# Mutations in an antibody Fv designed against SsrA-binding protein

Target, SsrA-binding protein (residues written without a prefix): MKKLVNKNRRAFYDYEIGDRYEAGMSLFGSEIKSIREGRVTLRGSFISIQGGEAFWKSGLIQPWEHMKQGTGHEDRRDRKLLLHKKELKKIIKAMDERGATIVPLALVLVRGRAKLQIAIAKGKKQYDKRHDLKEKDVKRRELAGSIRL

Starting Fv (heavy chain H: and light chain L:, each numbered sequentially): VH: QVQLVQSGAEVKKPGASVKVSCKASGYTFTNHLYSWVRQAPGQGIEWMGWIYPYDGQLNYAQKVQGRVTMTTDRSTSTAYMDLRSLRSDDTAVYYCARGGSSTNLLQALLGAMDVWGQGTTVTVSS VL: DVVMTQSPLSLPVTLGQPASISCRSSQSLKKKDRNKKLNWFQQRPGQSPRRLIYKLSNRDSGVPDRFSGSGSGTDFTLKISRVEAEDVGFYYCMQLRLLLFTFGGGTKVEIK

This is the structural model for those sequences.
Amino acid sequence: MKKLVNKNRRAFYDYEIGDRYEAGMSLFGSEIKSIREGRVTLRGSFISIQGGEAFWKSGLIQPWEHMKQGTGHEDRRDRKLLLHKKELKKIIKAMDERGATIVPLALVLVRGRAKLQIAIAKGKKQYDKRHDLKEKDVKRRELAGSIRL
Amino acid sequence: QVQLVQSGAEVKKPGASVKVSCKASGYTFTNHLYSWVRQAPGQGIEWMGWIYPYDGQLNYAQKVQGRVTMTTDRSTSTAYMDLRSLRSDDTAVYYCARGGSSTNLLQALLGAMDVWGQGTTVTVSS
Amino acid sequence: DVVMTQSPLSLPVTLGQPASISCRSSQSLKKKDRNKKLNWFQQRPGQSPRRLIYKLSNRDSGVPDRFSGSGSGTDFTLKISRVEAEDVGFYYCMQLRLLLFTFGGGTKVEIK
């Protein structure tokens, strides 16, 4: 039984969604607590491939209320995704051969474990707001160094 | 005028860290892919990683995975490479390089390394 | 885990004569897009590297037309039709594959 915590509705609008995968995540206990309270935002986040491993970057998991205001974990830290090697190979191949993008679709709880649903995707050829302001900018003044994109 | 200017030479002891900066000027920083390579004395060029500020994608060479962090700061148009747990065989000249302008990762990779910094010598000795 | 092997390691040439540098990949560029994922770099003595050729055969701006790149599959070649004194230095191939860059070991070009 899967419980939906957050859905990246924007991704379904912006992208043509291809093959989907469900990844485990390396999380801190404070992050798991915040996820259970729904304190998660997927919008503006993405999947990066680093050294043959996948990471969820710029995903927001807010601080846990009872820990301390503004502390407990870095709210947008990189989080390693746990995928089967065969799945990683397919993802990397799509990026390498077609320039595919990997997008987060939803965060779910499966028997109390947090899983990130991701997909191989291709941008739709409507107007592309990410290129104009680099909305990762608007928000990302940014990015940077984890300050924001 | 398009330019990459790197920070100055560093001398470090084994076990320390080094952070090399690469300041860009003359163009829009975020639309370019930044690569880091190094060259040990008398040796060839070894790729260390790339970072693409447009969408935050990055990748590291397996040999340095776990010891390297590459970041950017768009407010200062600067790319950084932080290498930790230094060993004597990390002694090298470190270069940053940018690629041509692109908002597509594959195209940015295909056009990588068209402009180079002057290099930063890092010496690791006991 | 791509290995790029260059030959020769050292190439003494006579001014005005042609030179040819080979680069061999341990993993083939099997699809059309992958066949264009090879670049060439020059490093003159005491200087930073400079890109000469990108996407297999495209010369960068300011690179003399005596330089040309070619190849397919696993075997790639940089040719200098008539070597000039300024061509002394090291030459490196580089392959993009699976989002990773790999440089060859380099070829030193010297004037006899």

All structures and binding outcomes here were computed, and none was measured in an experiment.

## H:L105F/L:L98G

In mutant H:L105F/L:L98G, predicted target binding was enhanced over the starting design. In CDR-H3, H:L105 had only grazed M95, whereas the larger phenylalanine packed against M95 and G99. In CDR-L3, glycine gave up the leucine's packing on I92 and D96 but kept the backbone hydrogen bond to D96. The pose shifted, and H:Q57 gained contact with F46. Neither mutation could be credited alone, and the pair was carried forward as the incumbent, the best design so far.

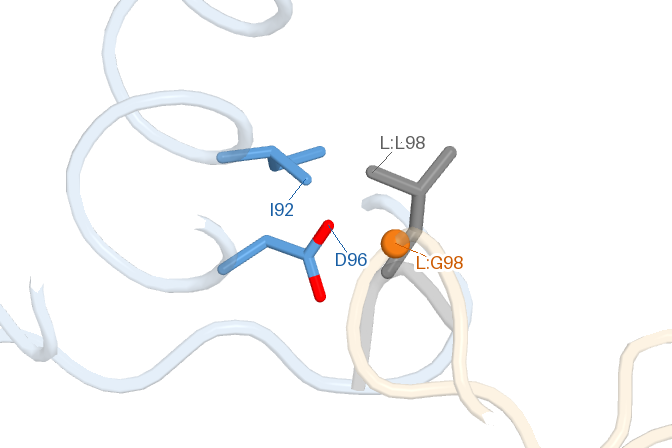
L:L98G beside target I92 and D96, with the old side chain gray, the new one orange and target residues blue. These views use one predicted model apiece and draw its polar contacts as dashes; the text counts only contacts that most of the models share.

## H:P53R/H:L106S

The H:P53R/H:L106S variant was predicted to bind far less tightly than the incumbent. Neither proline nor arginine at H:53 made steady target contact. H:L106 had rested against D96, R98 and G99, where a target helix runs into a loop, but serine only brushed M95 and G99. The pose moved, removing the H:Q57 contact with F46 and a backbone hydrogen bond from L:L99 to D96. Lost nonpolar bulk was a plausible cause, although replacing the proline may also have disturbed CDR-H2.

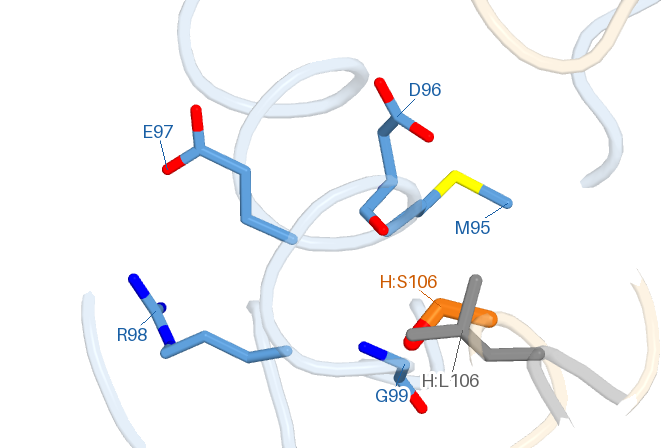
H:L106S with target residues M95 through G99.

## H:Q57L/H:N59Y

Carrying H:Q57L/H:N59Y, the modelled complex appeared far less stable than the incumbent. In CDR-H2, H:Q57 had packed on strand residues F46 and S48 and hydrogen-bonded to the I47 backbone, while H:N59 bonded to the G51 backbone. The mutant could not be placed reliably, so its contacts were unknown. Leucine has no polar group and tyrosine is much larger than asparagine, so both bonds may have been lost.

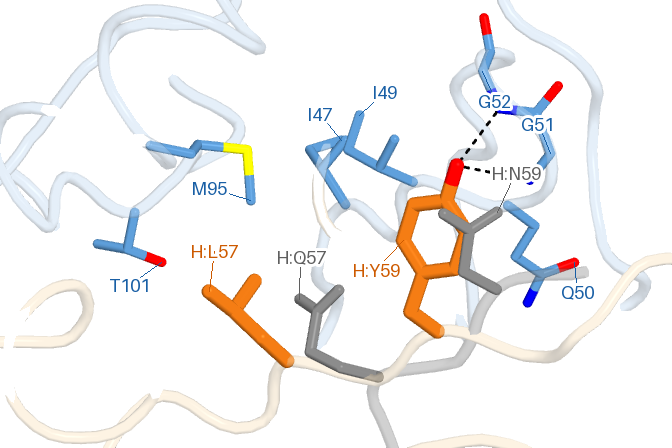
H:Q57L/H:N59Y near target I47, I49, Q50, G51 and M95.

## H:Y54F/L:R97D

In mutant H:Y54F/L:R97D, predicted binding was greatly diminished. H:Y54 had no steady contact in the incumbent, L:R97 only skimmed D96, and the mutant had no trustworthy pose, so the contacts did not explain the drop. One possibility was repulsion between the new aspartate and the acidic D96 and E97.

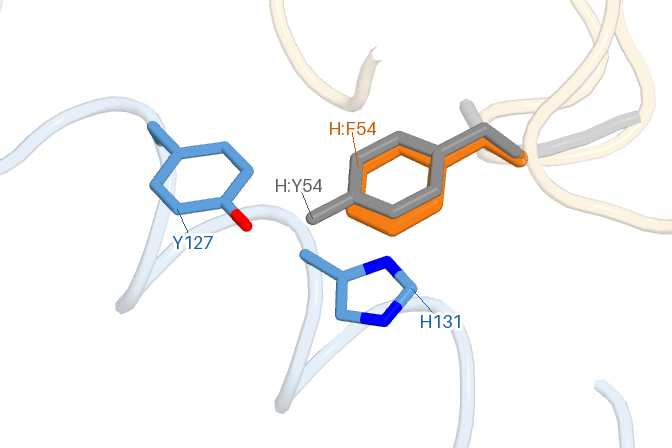
H:Y54F laid onto the incumbent's pose, with target Y127 and H131.

## H:T103K/L:G98L

The H:T103K/L:G98L variant was expected to bind less tightly than the incumbent. H:103 made no lasting contact as either threonine or lysine. The restored L:L98 kept the backbone hydrogen bond to D96 without recovering its earlier packing, and H:Q57 lost contact with F46. This was consistent with a preference for glycine at L:98, though the lysine could also have contributed.

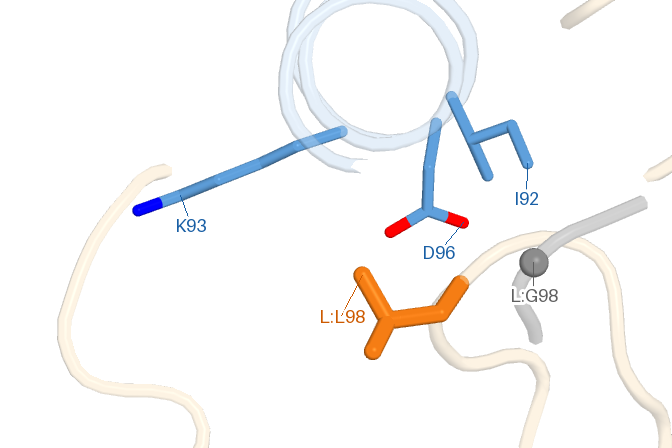
L:G98L with target I92, K93 and D96.

## L:K37R

Carrying L:K37R, the modelled complex appeared more stable than the incumbent. Like lysine, this CDR-L1 arginine formed a salt bridge with D96 and a hydrogen bond to its backbone. The new contacts lay elsewhere: framework residue H:Y60 made a backbone-to-backbone hydrogen bond with G51, and L:L99 packed against I49. Arginine's longer reach and broad guanidinium group may have held D96 while letting the Fv settle more favorably. The mutant became the incumbent.

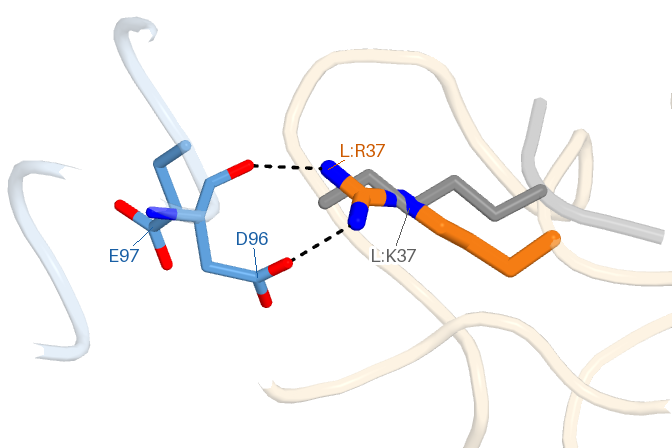
L:K37R with target D96 and E97.

## L:G98R

In mutant L:G98R, predicted binding was sharply diminished. The backbone hydrogen bond to D96 survived, but the arginine formed no salt bridge. The pose shifted, and both the H:Q57 packing on F46 and the H:Y60 bond to G51 disappeared. This single mutation suggested that a long side chain fitted poorly at L:98, even one whose charge complemented D96.

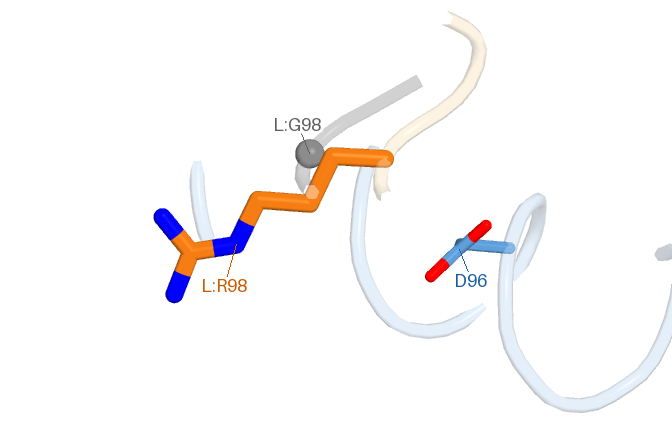
L:G98R with target D96.

## H:L106Y/L:L99I

The H:L106Y/L:L99I variant was predicted to bind much less tightly than the incumbent. H:L106 had packed on D96 and G99, while L:L99 spanned strand residue I49 and helix residues I92, M95 and D96. No dependable pose emerged for the mutant. Tyrosine may have been too large, or isoleucine's branch near the backbone may have spoiled a close fit; the two effects could not be separated.

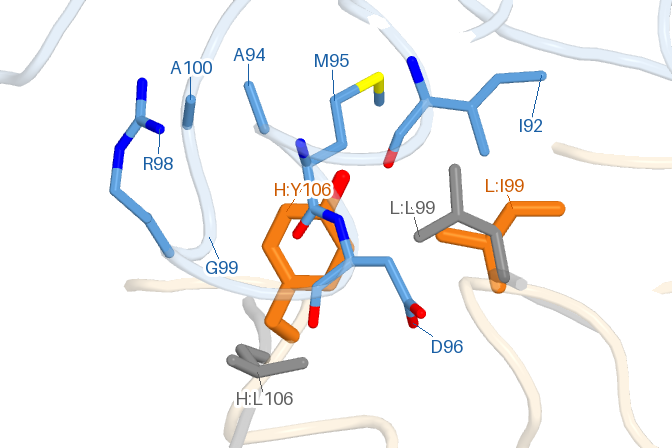
H:L106Y/L:L99I laid onto the incumbent's pose, near target I92, M95, D96 and G99.

## H:L58F/H:F105H

Carrying H:L58F/H:F105H, the computed complex appeared much less stable than the incumbent. H:F58 kept the leucine's packing on Q50 and added packing and a backbone hydrogen bond with G51. H:H105 packed on M95 and G99, which phenylalanine touched only lightly in the incumbent, and bonded to the M95 backbone. However, the pose moved: H:Q57 lost F46 and its bond to I47, and H:N59 lost its bond to G51. Those losses probably outweighed the local gains.

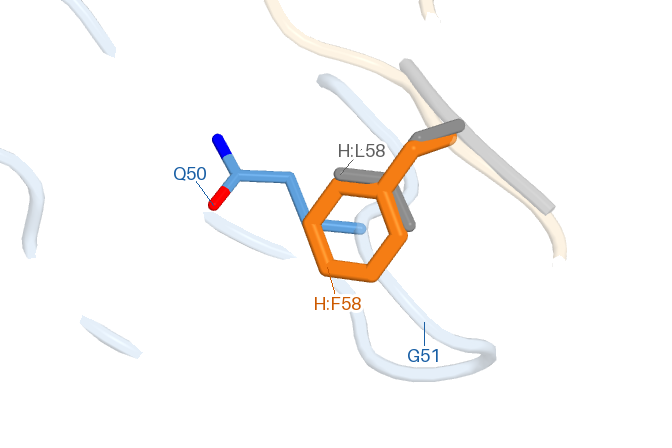
H:L58F with target Q50 and G51, the old binder laid onto the new pose.

## H:L106Y/L:R37N

In mutant H:L106Y/L:R37N, predicted binding was greatly diminished. The mutations replaced a leucine packed on D96 and G99 and an arginine that held D96 by both side chain and backbone. Asparagine is short and neutral and cannot form that salt bridge. The pose was uncertain, as in the earlier mutant with H:L106Y, so suspicion fell on the tyrosine too, although neither mutant isolated it.

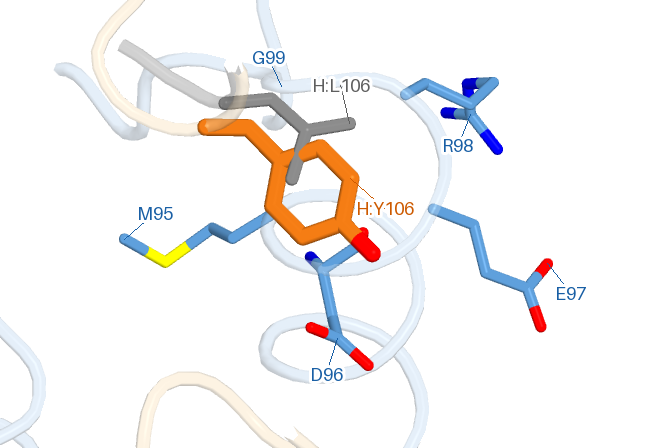
H:L106Y laid onto the incumbent's pose, with target M95 through G99.

## H:D55N/L:K31R

The H:D55N/L:K31R variant was predicted to bind more tightly than the incumbent. In CDR-L1, L:K31 had packed only on E97, whereas arginine packed on both D96 and E97 and formed a salt bridge with D96. H:55 stayed in marginal contact with F46 while losing its negative charge. The salt bridge was the more visible change, but either mutation could have been responsible. Both were carried forward in the new incumbent.

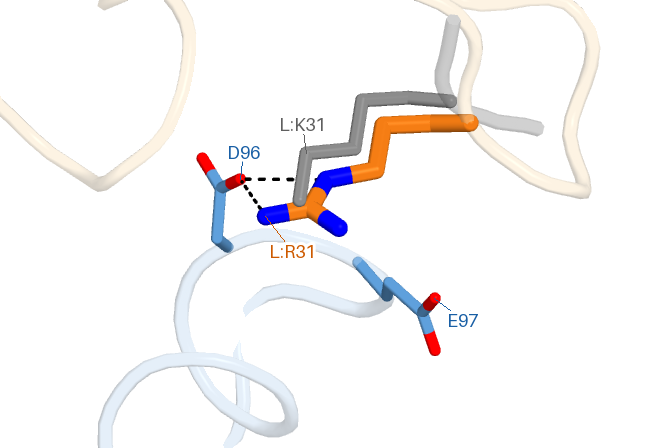
L:K31R with target D96 and E97.

## L:R31G

Carrying L:R31G, the modelled complex appeared about as stable as the incumbent. Glycine lost the arginine's packing and salt bridge, while L:R97 gained a salt bridge with E97. L:R31 therefore seemed dispensable, perhaps because another arginine could engage the same acidic patch. The incumbent was retained, with L:R31.

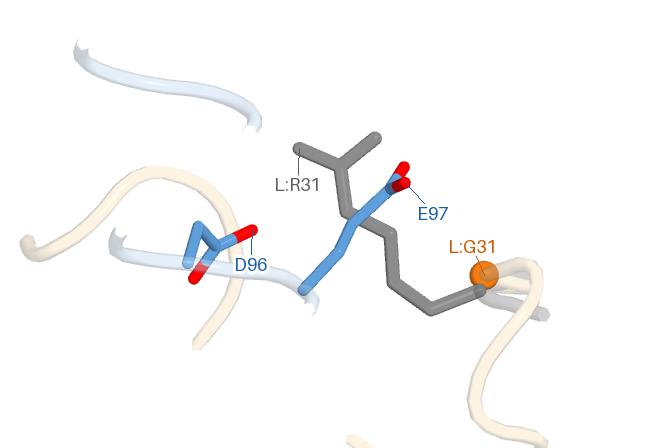
L:R31G with target D96 and E97.

## H:Q57F/H:L58S

In mutant H:Q57F/H:L58S, predicted binding was strongly diminished. H:F57 packed on S48 and M95 but lacked the glutamine's F46 contact and bond to the I47 backbone. H:S58 exchanged the leucine's packing on Q50 and target K57 for hydrogen bonds to the backbones of I49 and G51. In the shifted pose, H:N59, H:Y60 and H:Q65 all lost hold of G51. The new bonds apparently did not compensate for the original arrangement.

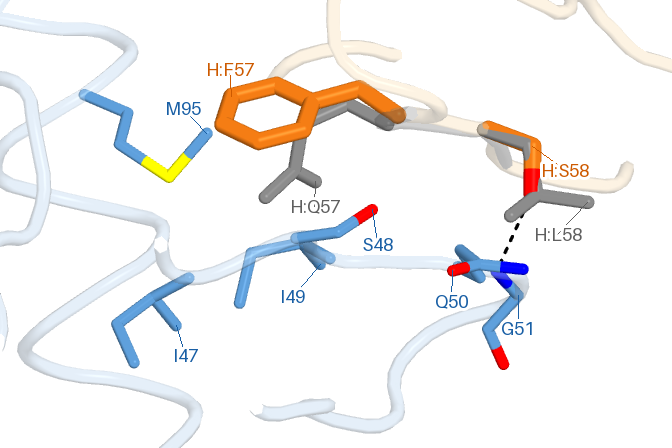
H:Q57F/H:L58S with target I47 through G51 and M95, the old binder laid onto the new pose.

## H:L58F/L:L99R

The H:L58F/L:L99R variant was expected to bind less tightly than the incumbent. L:R99 formed a salt bridge with D96 but surrendered the leucine's packing on I49, I92, M95 and D96. H:F58 still packed on Q50 and target K57 and added a backbone hydrogen bond to Q50. As the pose changed, H:Y54 reached Y15, and H:Q57 gained M95 packing and a bond to the I49 backbone while leaving F46. H:N59 and H:Y60 lost their bonds to G51. A charged group probably suited the largely nonpolar patch poorly, but H:L58F, also present in an earlier shifted pose, may have shared the blame.

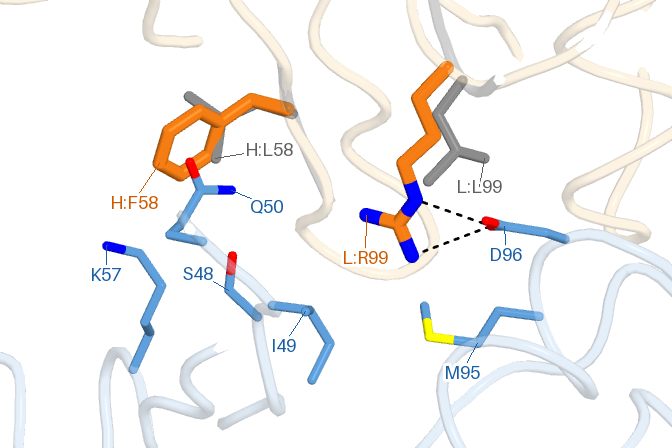
H:L58F/L:L99R with target S48, I49, Q50, K57, M95 and D96, the old binder laid onto the new pose.

## L:K32W/L:R37E

Carrying L:K32W/L:R37E, the modelled complex appeared far less stable than the incumbent. L:K32 had made only glancing contact with E97, while L:R37 supplied a salt bridge and a hydrogen bond to D96. The mutant's placement was unreliable. Removing two positive charges and adding a negative one near D96 and E97 likely caused repulsion, though the bulky tryptophan could also have interfered.

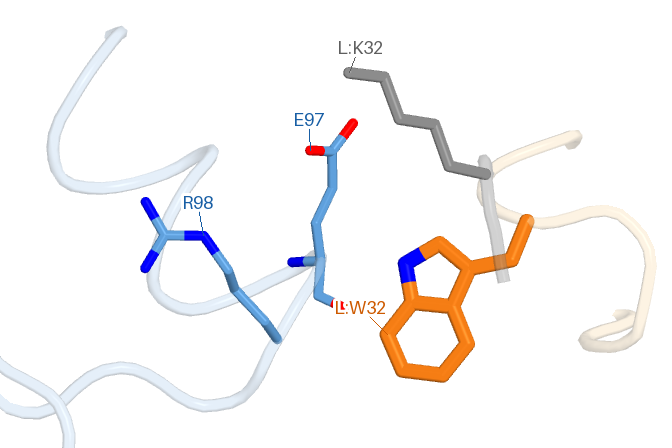
L:K32W laid onto the incumbent's pose, with target E97 and R98.

## The final design and what the target favored

The best design combined H:D55N/H:L105F/L:K31R/L:K37R/L:L98G. It was predicted to bind far better than the start, with a confidently modelled interface.

Final Fv: VH: QVQLVQSGAEVKKPGASVKVSCKASGYTFTNHLYSWVRQAPGQGIEWMGWIYPYNGQLNYAQKVQGRVTMTTDRSTSTAYMDLRSLRSDDTAVYYCARGGSSTNFLQALLGAMDVWGQGTTVTVSS VL: DVVMTQSPLSLPVTLGQPASISCRSSQSLKRKDRNKRLNWFQQRPGQSPRRLIYKLSNRDSGVPDRFSGSGSGTDFTLKISRVEAEDVGFYYCMQLRGLLFTFGGGTKVEIK

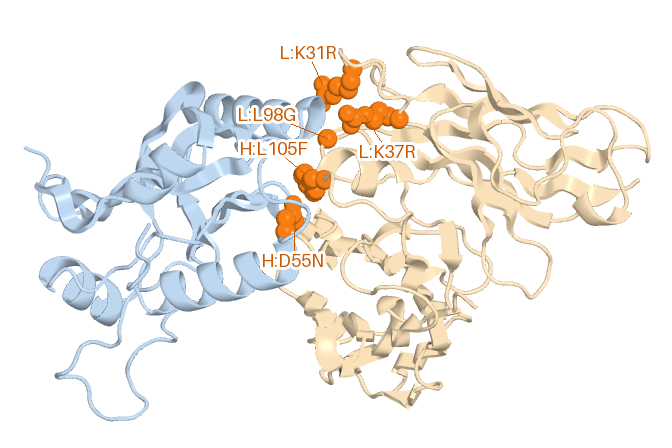
The whole final complex, with the target pale blue, the binder pale orange and the side chains that differ from the start as orange spheres.

The predictions favored a binder that held two neighboring surfaces at once. At the helix bearing D96 and E97, they favored positive charge, most clearly arginine at L:37, while the arginine at L:31 was replaceable. The best design used glycine at L:98 for a backbone bond to D96, leucine at L:99 against I49, I92 and M95, and leucine at H:106 against D96. H:F105 and H:N55 arrived in improved pairs, but their individual value remained unresolved.

Along the strand and loop from F46 to G51, the predictions favored amide side chains at H:57 and H:59 bonding to the target backbone. These were supported by leucine at H:58 on Q50 and target K57, and by framework residues H:Y60 and H:Q65 on G51.

The clearest single change to avoid was arginine at L:98. Paired mutations also argued against acidic residues facing D96, resizing H:106, and replacing L:L99 or H:L58. Extra local contacts did not improve predicted binding when they came with a shift that broke the H:N59 bond to G51.